User: The target is a bacterial PIN domain-containing protein.

Target sequence: MIYPTLTSIPDNADVLLDANIFIYAFAQKSSECLDLLKRCANEEVVGITTLEVVNEATHRLMLAEALDKGFITKGTADQLKKQRAKIPSLTNYWTSVSTIFQMNLLVLESDKQRLYQAHNIRSQYGLLTNDSLIIAAAMEYGIKLLATNDTDDMGTIPMISIYKPSDI

Starting binder sequence: LPGLNEEEQQIVREAAKKPTFGTIRKIGLTPELAIILLEALVAFDEEKRATLVAQVIRAHEGGELNPKVLREMIERVAQ

Predicted structure:
């Protein structure tokens, strides 16, 4: 299936942002991801995300910094746990995450009802825990557009239109 | 719609047809209020959406809107 690119997201659309959009923008791997975040910051698009997505992005950006600094070789949490004394010296990832809070994004909080809905979604569509929470948030607020590079699992959800970065 | 100018009436019509953060953005609500409002609008039919959005605009302009007032308005419209 061919997915439309991020640049085709209409003005004033509500778009839910997956963690890889932030990661690719801040790691400078995709100008399309960065440009989407700039459109959100300029109020051209309504960018929505969740605390769970922000936390996932935090985790992965922390690992990416550890890899860049040579503390680990494979970017895994298991490797970083063995370098625990070096974790306090990781700071660049938090600068990136803090920027998320300055981009005029709506950051949705979670509650118990969303956890119950996420279970129903996993039962119905076979998603893993983080993906089911993203879809539960989308359904709760009627958000129909999802920006993500992860199309294999999310592409099966009938109420969601996926927009994918084309420059990865 | 009584008490609403043409731009506000257009906001009501658009949000009733398509309840999104984008269509309610021009009301100028805080993020907290926008989230509460949209959750309700998604659950309502078009007539209830129009009623609620019109009431929200009037209350917001009057400086009376807060989360408690908004939840009370939602409950009344839901009946």
């Amino acid at each position: 299936m061919i997915y439309p690119t991020l640049t085709s997201i209409p003005d004033n659309a509500d778009v839910l942002l997956d963690a890889n959009i932030f990661i690719y923008a801040f790691a400078q791997k995709s100008s399309e991801c960065l440009d989407l975040l700039k459109r959100c910051a300029n109020e051209e698009v309504v960018g929505i995300t969740t605390l769970e997505v922000v936390n996932e992005a935090t985790h992965r950006l922390m690992l990416a910094e550890a890899l860049d600094k040579g503390f680990i070789t494979k970017g895994t949490a298991d490797q970083l746990k063995k370098q625990r004394a070096k974790i306090p010296s990781l700071t660049n990832y938090w600068t990136s995450v803090s920027t998320i809070f300055q981009m005029n994004l709506l950051v949705l909080e979670s509650d118990k009802q969303r956890l119950y809905q996420a279970h129903n979604i996993r039962s119905q569509y076979g998603l893993l825990t983080n993906d089911s929470l993203i879809i539960a948030a989308a359904m709760e607020y009627g958000i129909k557009l999802l920006a993500t590079n992860d199309t294999d699992d999310m592409g099966t959800i009938p109420m969601i239109s996926i927009y994918k970065p084309s420059d990865i | 719609l009584p008490g609403l100018n043409e731009e506000e009436q257009q906001i009501v019509r658009e949000a009733a047809k398509k309840p999104t953060f984008g269509t309610i953005r021009k009301i100028g609500l805080t993020p907290e209020l926008a989230i509460i409002l949209l959750e309700a609008l998604v659950a309502f039919d078009e007539e209830k959406r129009a009623t609620l959005v019109a009431q929200v605009i009037r209350a917001h302009e009057g400086g009376e809107l807060n989360p408690k007032v908004l939840r009370e308005m939602i409950e009344r419209v839901a009946q």

All structures and outcomes here come from computational predictions of the interface, not from measurements.

The first step is Thr20→Asn, in a binder loop where the threonine just brushes the target's Asp14. Would this variant be predicted to lose grip?

Reply: Yes, its predicted grip loosens sharply, and no reliable bound arrangement emerges. So faint a contact doesn't explain the loss. Threonine may help start the binder's second helix, which follows immediately. The starting design remains the running best.

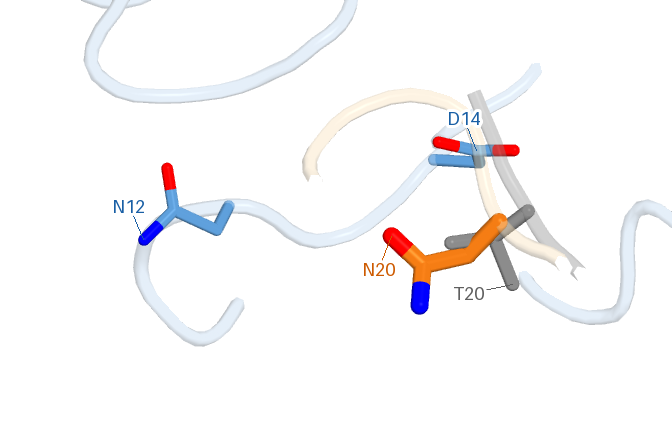
Thr20→Asn overlaid on the earlier pose near target Asn12 and Asp14, with the old side chain gray, the new one orange and target residues blue. Dashes in these pictures mark polar contacts in a single prediction; the text counts only contacts that most of the models share.

User: Glu39, in the binder's third helix, rests against the target's Tyr141, close to the like-charged Glu140. With Glu39→Asp, is predicted binding stronger or weaker?

Reply: Much weaker, with no dependable placement on the target. Aspartate keeps the negative charge, and its shorter side chain probably covers less of Tyr141.

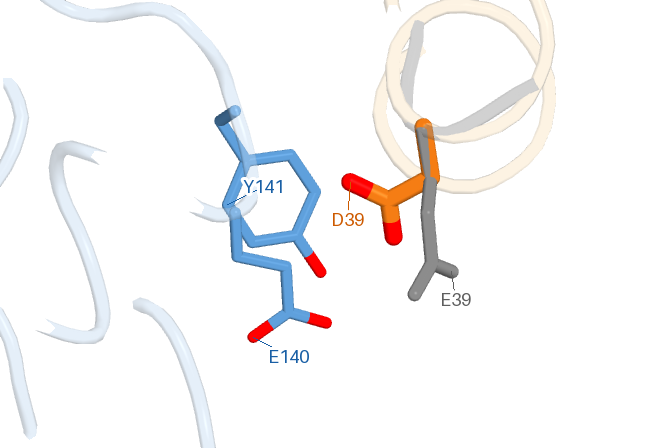
Glu39→Asp overlaid on the earlier pose, with target Glu140 and Tyr141.

User: Glu39→Tyr puts an uncharged ring in that spot beside Glu140 and Tyr141. Does modelled binding get worse or better?

Reply: Far worse, most likely, and the binder's position is again uncertain. Removing the negative charge is evidently not enough. A bulky ring may fit poorly where a long, flexible side chain lay.

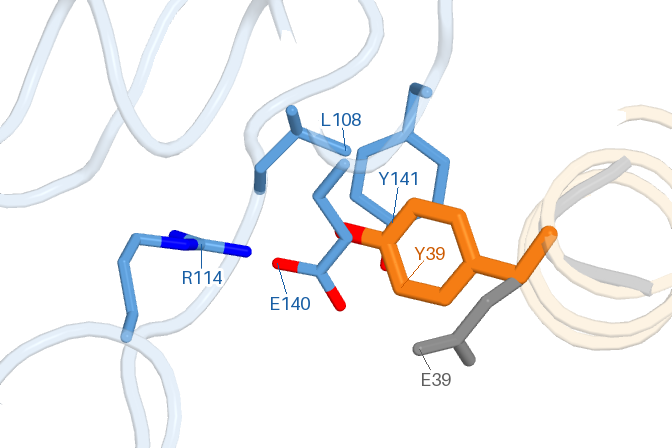
Glu39→Tyr overlaid on the earlier pose, with target Leu108, Arg114, Glu140 and Tyr141.

User: Arg25, in the binder's second helix, hydrogen-bonds to the backbone of target Glu43 and Val45 and lies against Glu43 and Val46. Would Arg25→Asp be expected to loosen the grip?

Reply: Yes, the expected grip is far looser, and the prediction settles on no convincing complex. Aspartate lacks arginine's reach and cannot donate those hydrogen bonds. It would also bring negative charge toward an acidic target loop.

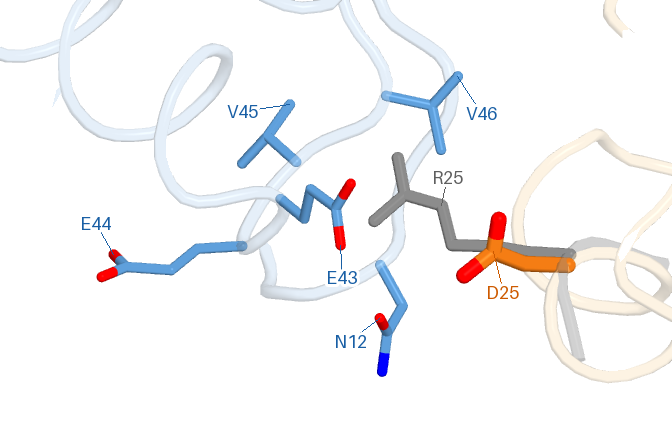
Arg25→Asp overlaid on the earlier pose, with target Asn12, Glu43, Glu44, Val45 and Val46.

User: Leu1→Met changes the binder's first residue, which has no lasting contact with the target. Stronger or weaker in the prediction?

Reply: Weaker. Methionine makes no lasting contact either, so the interface offers no explanation. Leucine stays.

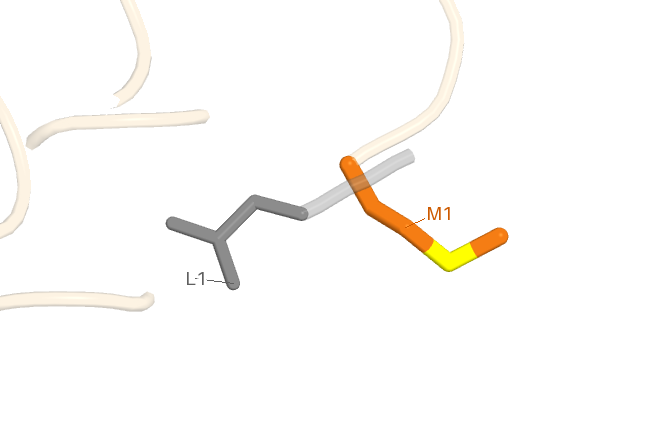
Leu1→Met, with no target residue near enough to be drawn.

User: Leu38, in the binder's third helix, leans on the target's Tyr141. Is computed binding worse or better with Leu38→Gln?

Reply: Better, most likely. Glutamine still lies against Tyr141 and adds a hydrogen bond to its backbone. The gain plausibly comes from preserving the contact while giving a polar backbone group a partner, which leucine's side chain cannot do. Gln38 joins the running best.

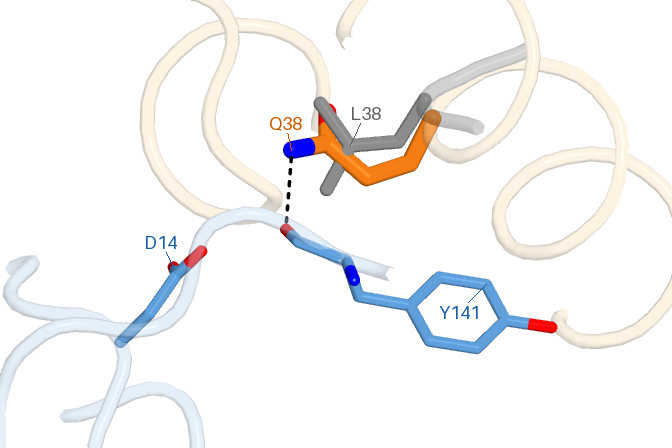
Leu38→Gln, with target Asp14 and Tyr141.

User: Phe21, in the binder's second helix, nestles among target Asp14, Val46, Ile48, Leu106 and Tyr141, and its backbone hydrogen-bonds to Asp14. Would Phe21→Arg lose grip in the model?

Reply: Yes, the modelled grip weakens drastically, leaving no trustworthy binding position. Although Asp14 is nearby, this pocket is mostly hydrophobic, and burying a charge there is probably costly.

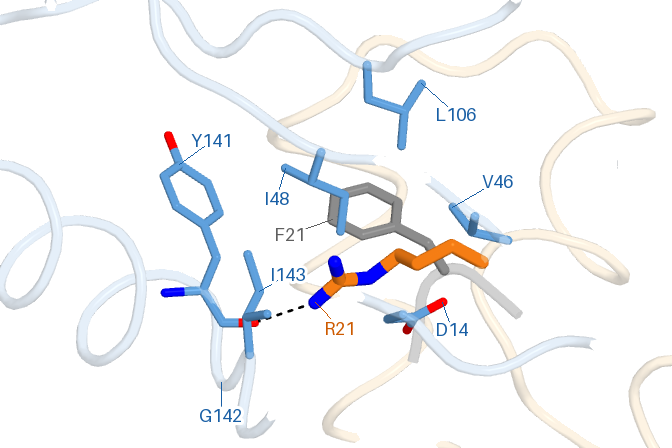
Phe21→Arg, with target Asp14, Val46, Ile48, Leu106, Tyr141, Gly142 and Ile143.

User: Phe21→Val offers the same pocket a smaller hydrophobic side chain. Which word fits its predicted binding, stronger or weaker?

Reply: Weaker, by a wide margin, and the binder cannot be placed with confidence. Hydrophobicity alone seems insufficient. Valine probably leaves much of the ring's space empty, and its branched shape is less favorable in a helix.

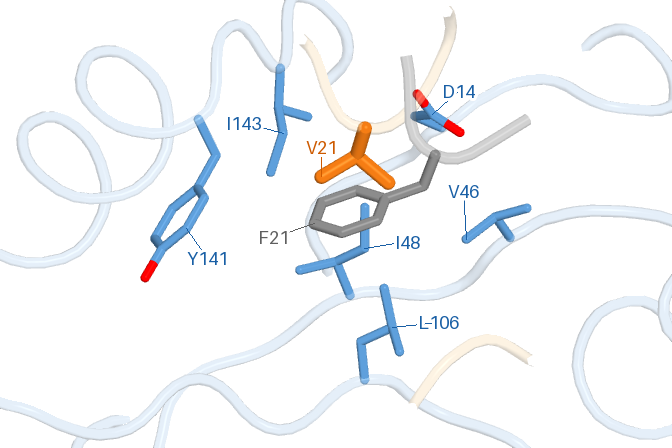
Phe21→Val, with target Asp14, Val46, Ile48, Leu106, Tyr141 and Ile143.

User: Phe21→Tyr keeps the ring in that pocket and adds a hydroxyl. Should we expect worse or better binding?

Reply: Much worse, most likely, with no well-defined complex predicted. The pocket may have no room for the hydroxyl, or no partner to replace the water it would shed on burial.

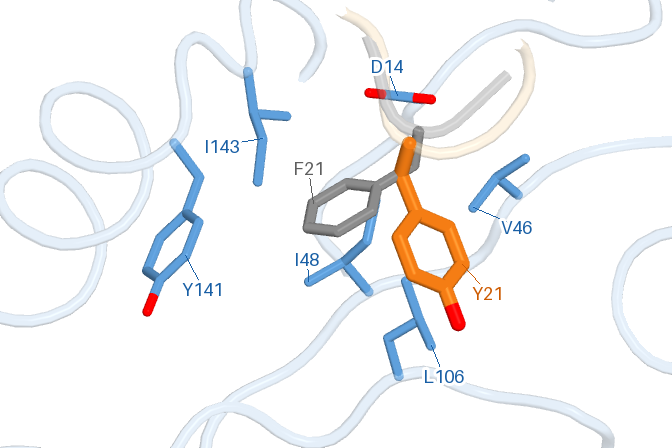
Phe21→Tyr overlaid on the earlier pose, with target Asp14, Val46, Ile48, Leu106, Tyr141 and Ile143.

User: Phe21→Lys replaces the ring among those target residues with a flexible chain ending in a positive charge. Would the predicted hold slacken?

Reply: Yes, the predicted hold slackens greatly, and the docking is unreliable. Like arginine, lysine probably brings charge into a greasy hollow without reproducing the ring's flat shape. Phe21 stays.

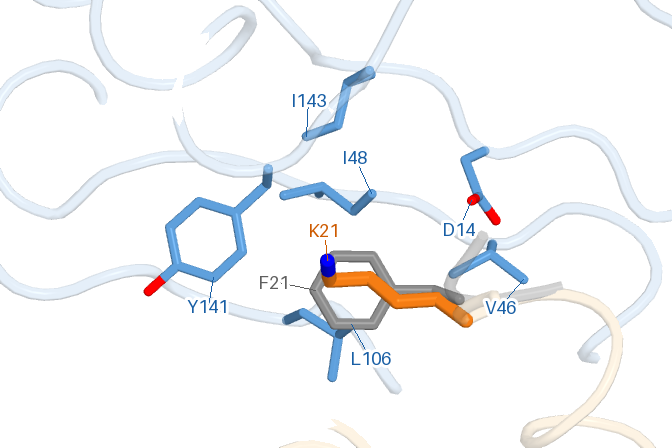
Phe21→Lys, with target Asp14, Val46, Ile48, Leu106, Tyr141 and Ile143.

User: Next door in the binder's second helix, Gly22 makes a backbone hydrogen bond to target Asp14. Is computed binding stronger or weaker with Gly22→Met?

Reply: Neither; it is about equal. The backbone bond survives, and methionine touches target Asn12, Val45 and Val46. The binder's Phe21 also gains contact with target Ile143, but its Arg25 loses the hydrogen bond to the Glu43 backbone. Gains and losses may cancel, and the running best keeps glycine.

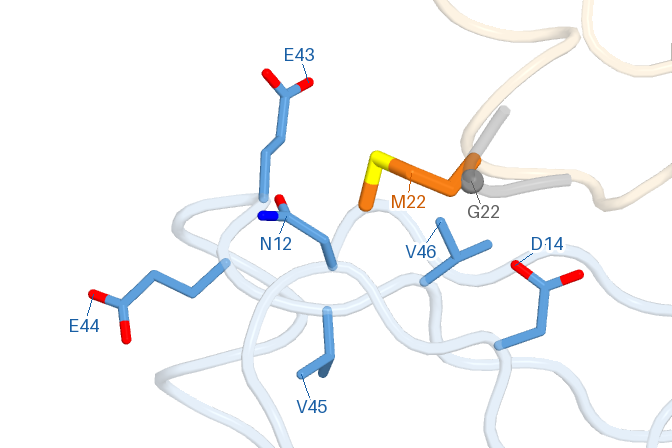
Gly22→Met, with target Asn12, Asp14, Glu43, Glu44, Val45 and Val46.

User: In the running best, Arg25 hydrogen-bonds to the target's Glu43 backbone and touches Glu43 and Val46. Does Arg25→Met make predicted binding worse or better?

Reply: Worse, most likely. Methionine gives up those interactions and only grazes target Leu106. Together with the larger drop for aspartate, this suggests that length alone is not enough and that arginine's positive, hydrogen-bonding tip matters. Arg25 stays.

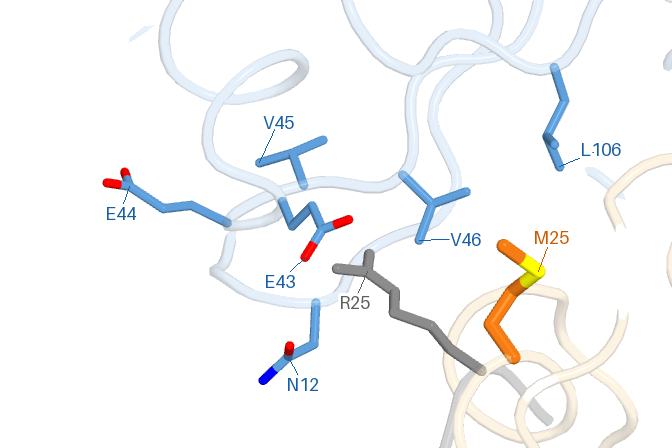
Arg25→Met, with target Asn12, Glu43, Glu44, Val45, Val46 and Leu106.

User: Val42, in the binder's third helix, sits against the target's Tyr141. If the Val42→Glu variant were made, would it be expected to lose grip?

Reply: Yes, a great deal, according to the prediction. Glutamate touches Tyr141 and also Gly142, but the binder's Pro31 loses contact with target Leu106. A longer, charged side chain may suit this spot poorly and shift the helix enough to disturb its other end.

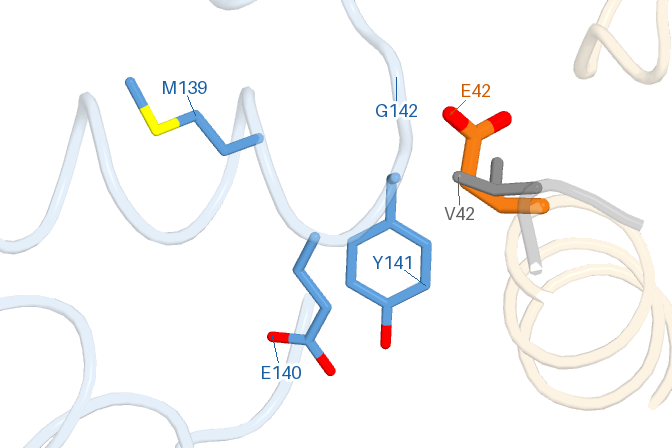
Val42→Glu, with target Met139, Glu140, Tyr141 and Gly142.

User: Val42→Lys brings the opposite charge to that contact with Tyr141. Stronger or weaker, as modelled?

Reply: Far weaker, and no credible bound position is found. Since both charges fare badly, the site probably prefers something compact and nonpolar against the tyrosine. Valine stays.

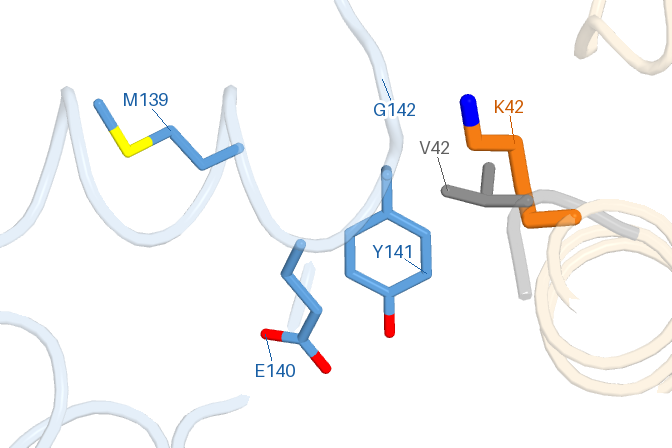
Val42→Lys, with target Met139, Glu140, Tyr141 and Gly142.

User: The binder's Glu39 now touches target Glu140 and Tyr141, still with like charges close together. Does predicted binding get worse or better with Glu39→Lys?

Reply: Better, most likely. Lysine keeps those contacts and forms salt bridges with target Asp111 and Glu140. It appears to turn repulsion into attraction while retaining a long, flexible chain beside Tyr141, a combination neither aspartate nor tyrosine offers. Lys39 joins Gln38 in the running best.

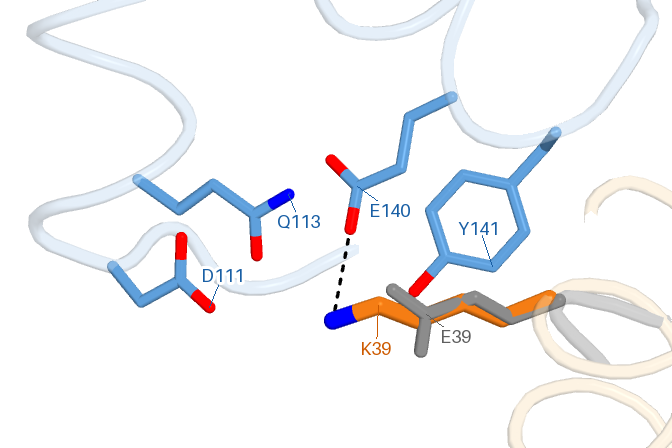
Glu39→Lys, with target Asp111, Gln113, Glu140 and Tyr141.

User: Phe21→Tyr comes up again, now with Lys39 present. The phenylalanine still contacts target Asp14, Val46, Ile48, Leu106 and Tyr141. Would the computed grip loosen?

Reply: Yes, the computed grip loosens severely, once more without a reliable complex. The salt bridges elsewhere do not compensate, which suggests that the difficulty with the hydroxyl lies in the pocket itself. The running best keeps Phe21.

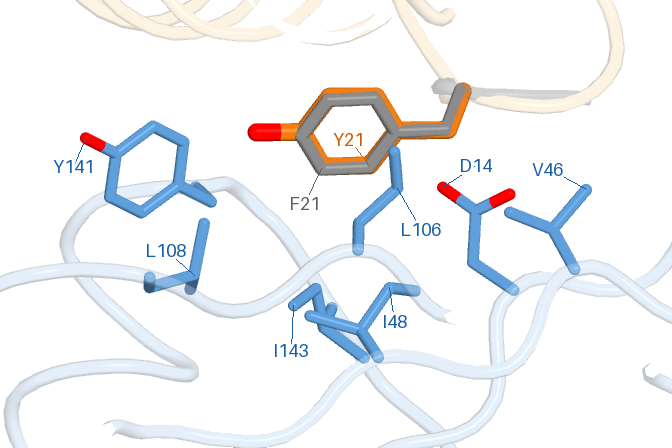
Phe21→Tyr overlaid on the earlier pose, with target Asp14, Val46, Ile48, Leu106, Leu108, Tyr141 and Ile143.

User: Lys18, in the loop before the binder's second helix, has no consistent contact with the target. With Lys18→Glu, is predicted binding stronger or weaker?

Reply: Stronger. Glutamate forms a salt bridge with the target's Lys144. Reversing the charge probably lets this loop engage a positive neighbor that lysine would repel, extending the interface. Glu18 is carried forward.

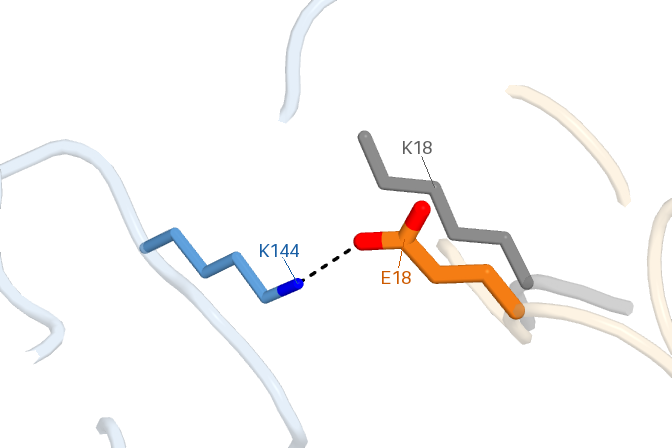
Lys18→Glu, with target Lys144.

User: Which design comes out best overall?

Reply: The one combining the substitutions Lys18→Glu, Leu38→Gln and Glu39→Lys. Its predicted binding is far better than the starting design's, and its interface is modelled with confidence.

Final binder sequence: LPGLNEEEQQIVREAAKEPTFGTIRKIGLTPELAIILQKALVAFDEEKRATLVAQVIRAHEGGELNPKVLREMIERVAQ

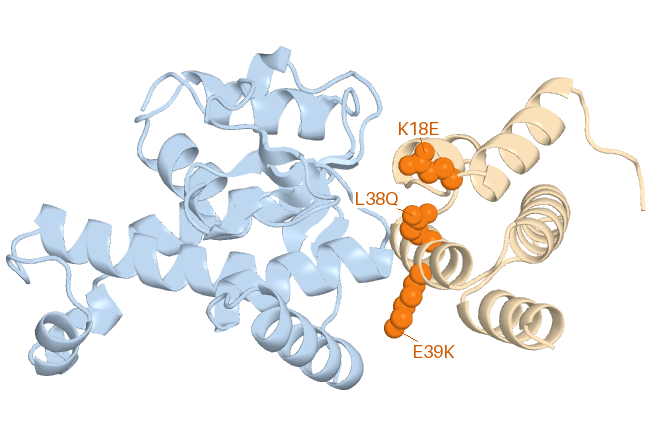
The whole final complex, with the target pale blue, the binder pale orange and the side chains that differ from the start as orange spheres.

User: What does this target want from a binder?

Reply: The predictions favor a closely fitted hydrophobic center bordered by matching polar groups. At the center, the binder's Phe21 fills the pocket of target Val46, Ile48, Leu106 and Tyr141, while the backbone at binder positions 21 and 22 hydrogen-bonds to target Asp14. The binder's Pro31 meets target Leu106, and its Ile35 meets Leu108 and Tyr141, though neither is varied here. At binder position 42, compact, nonpolar valine is favored against Tyr141.

Around that center, the predictions favor arginine at binder position 25, bonding to target Asn12 and the Glu43 backbone, and glutamine at 38, bonding to the Tyr141 backbone. Charges do best when matched locally, with lysine at 39 facing target Asp111 and Glu140, and glutamate at 18 facing target Lys144.

They argue against a smaller, charged or hydroxyl-bearing side chain at binder position 21, either charge at 42, aspartate or tyrosine at 39, and aspartate or methionine at 25. Methionine at 22 is tolerated without benefit. Thr20 and Leu1 are also best kept, although their contacts don't show why.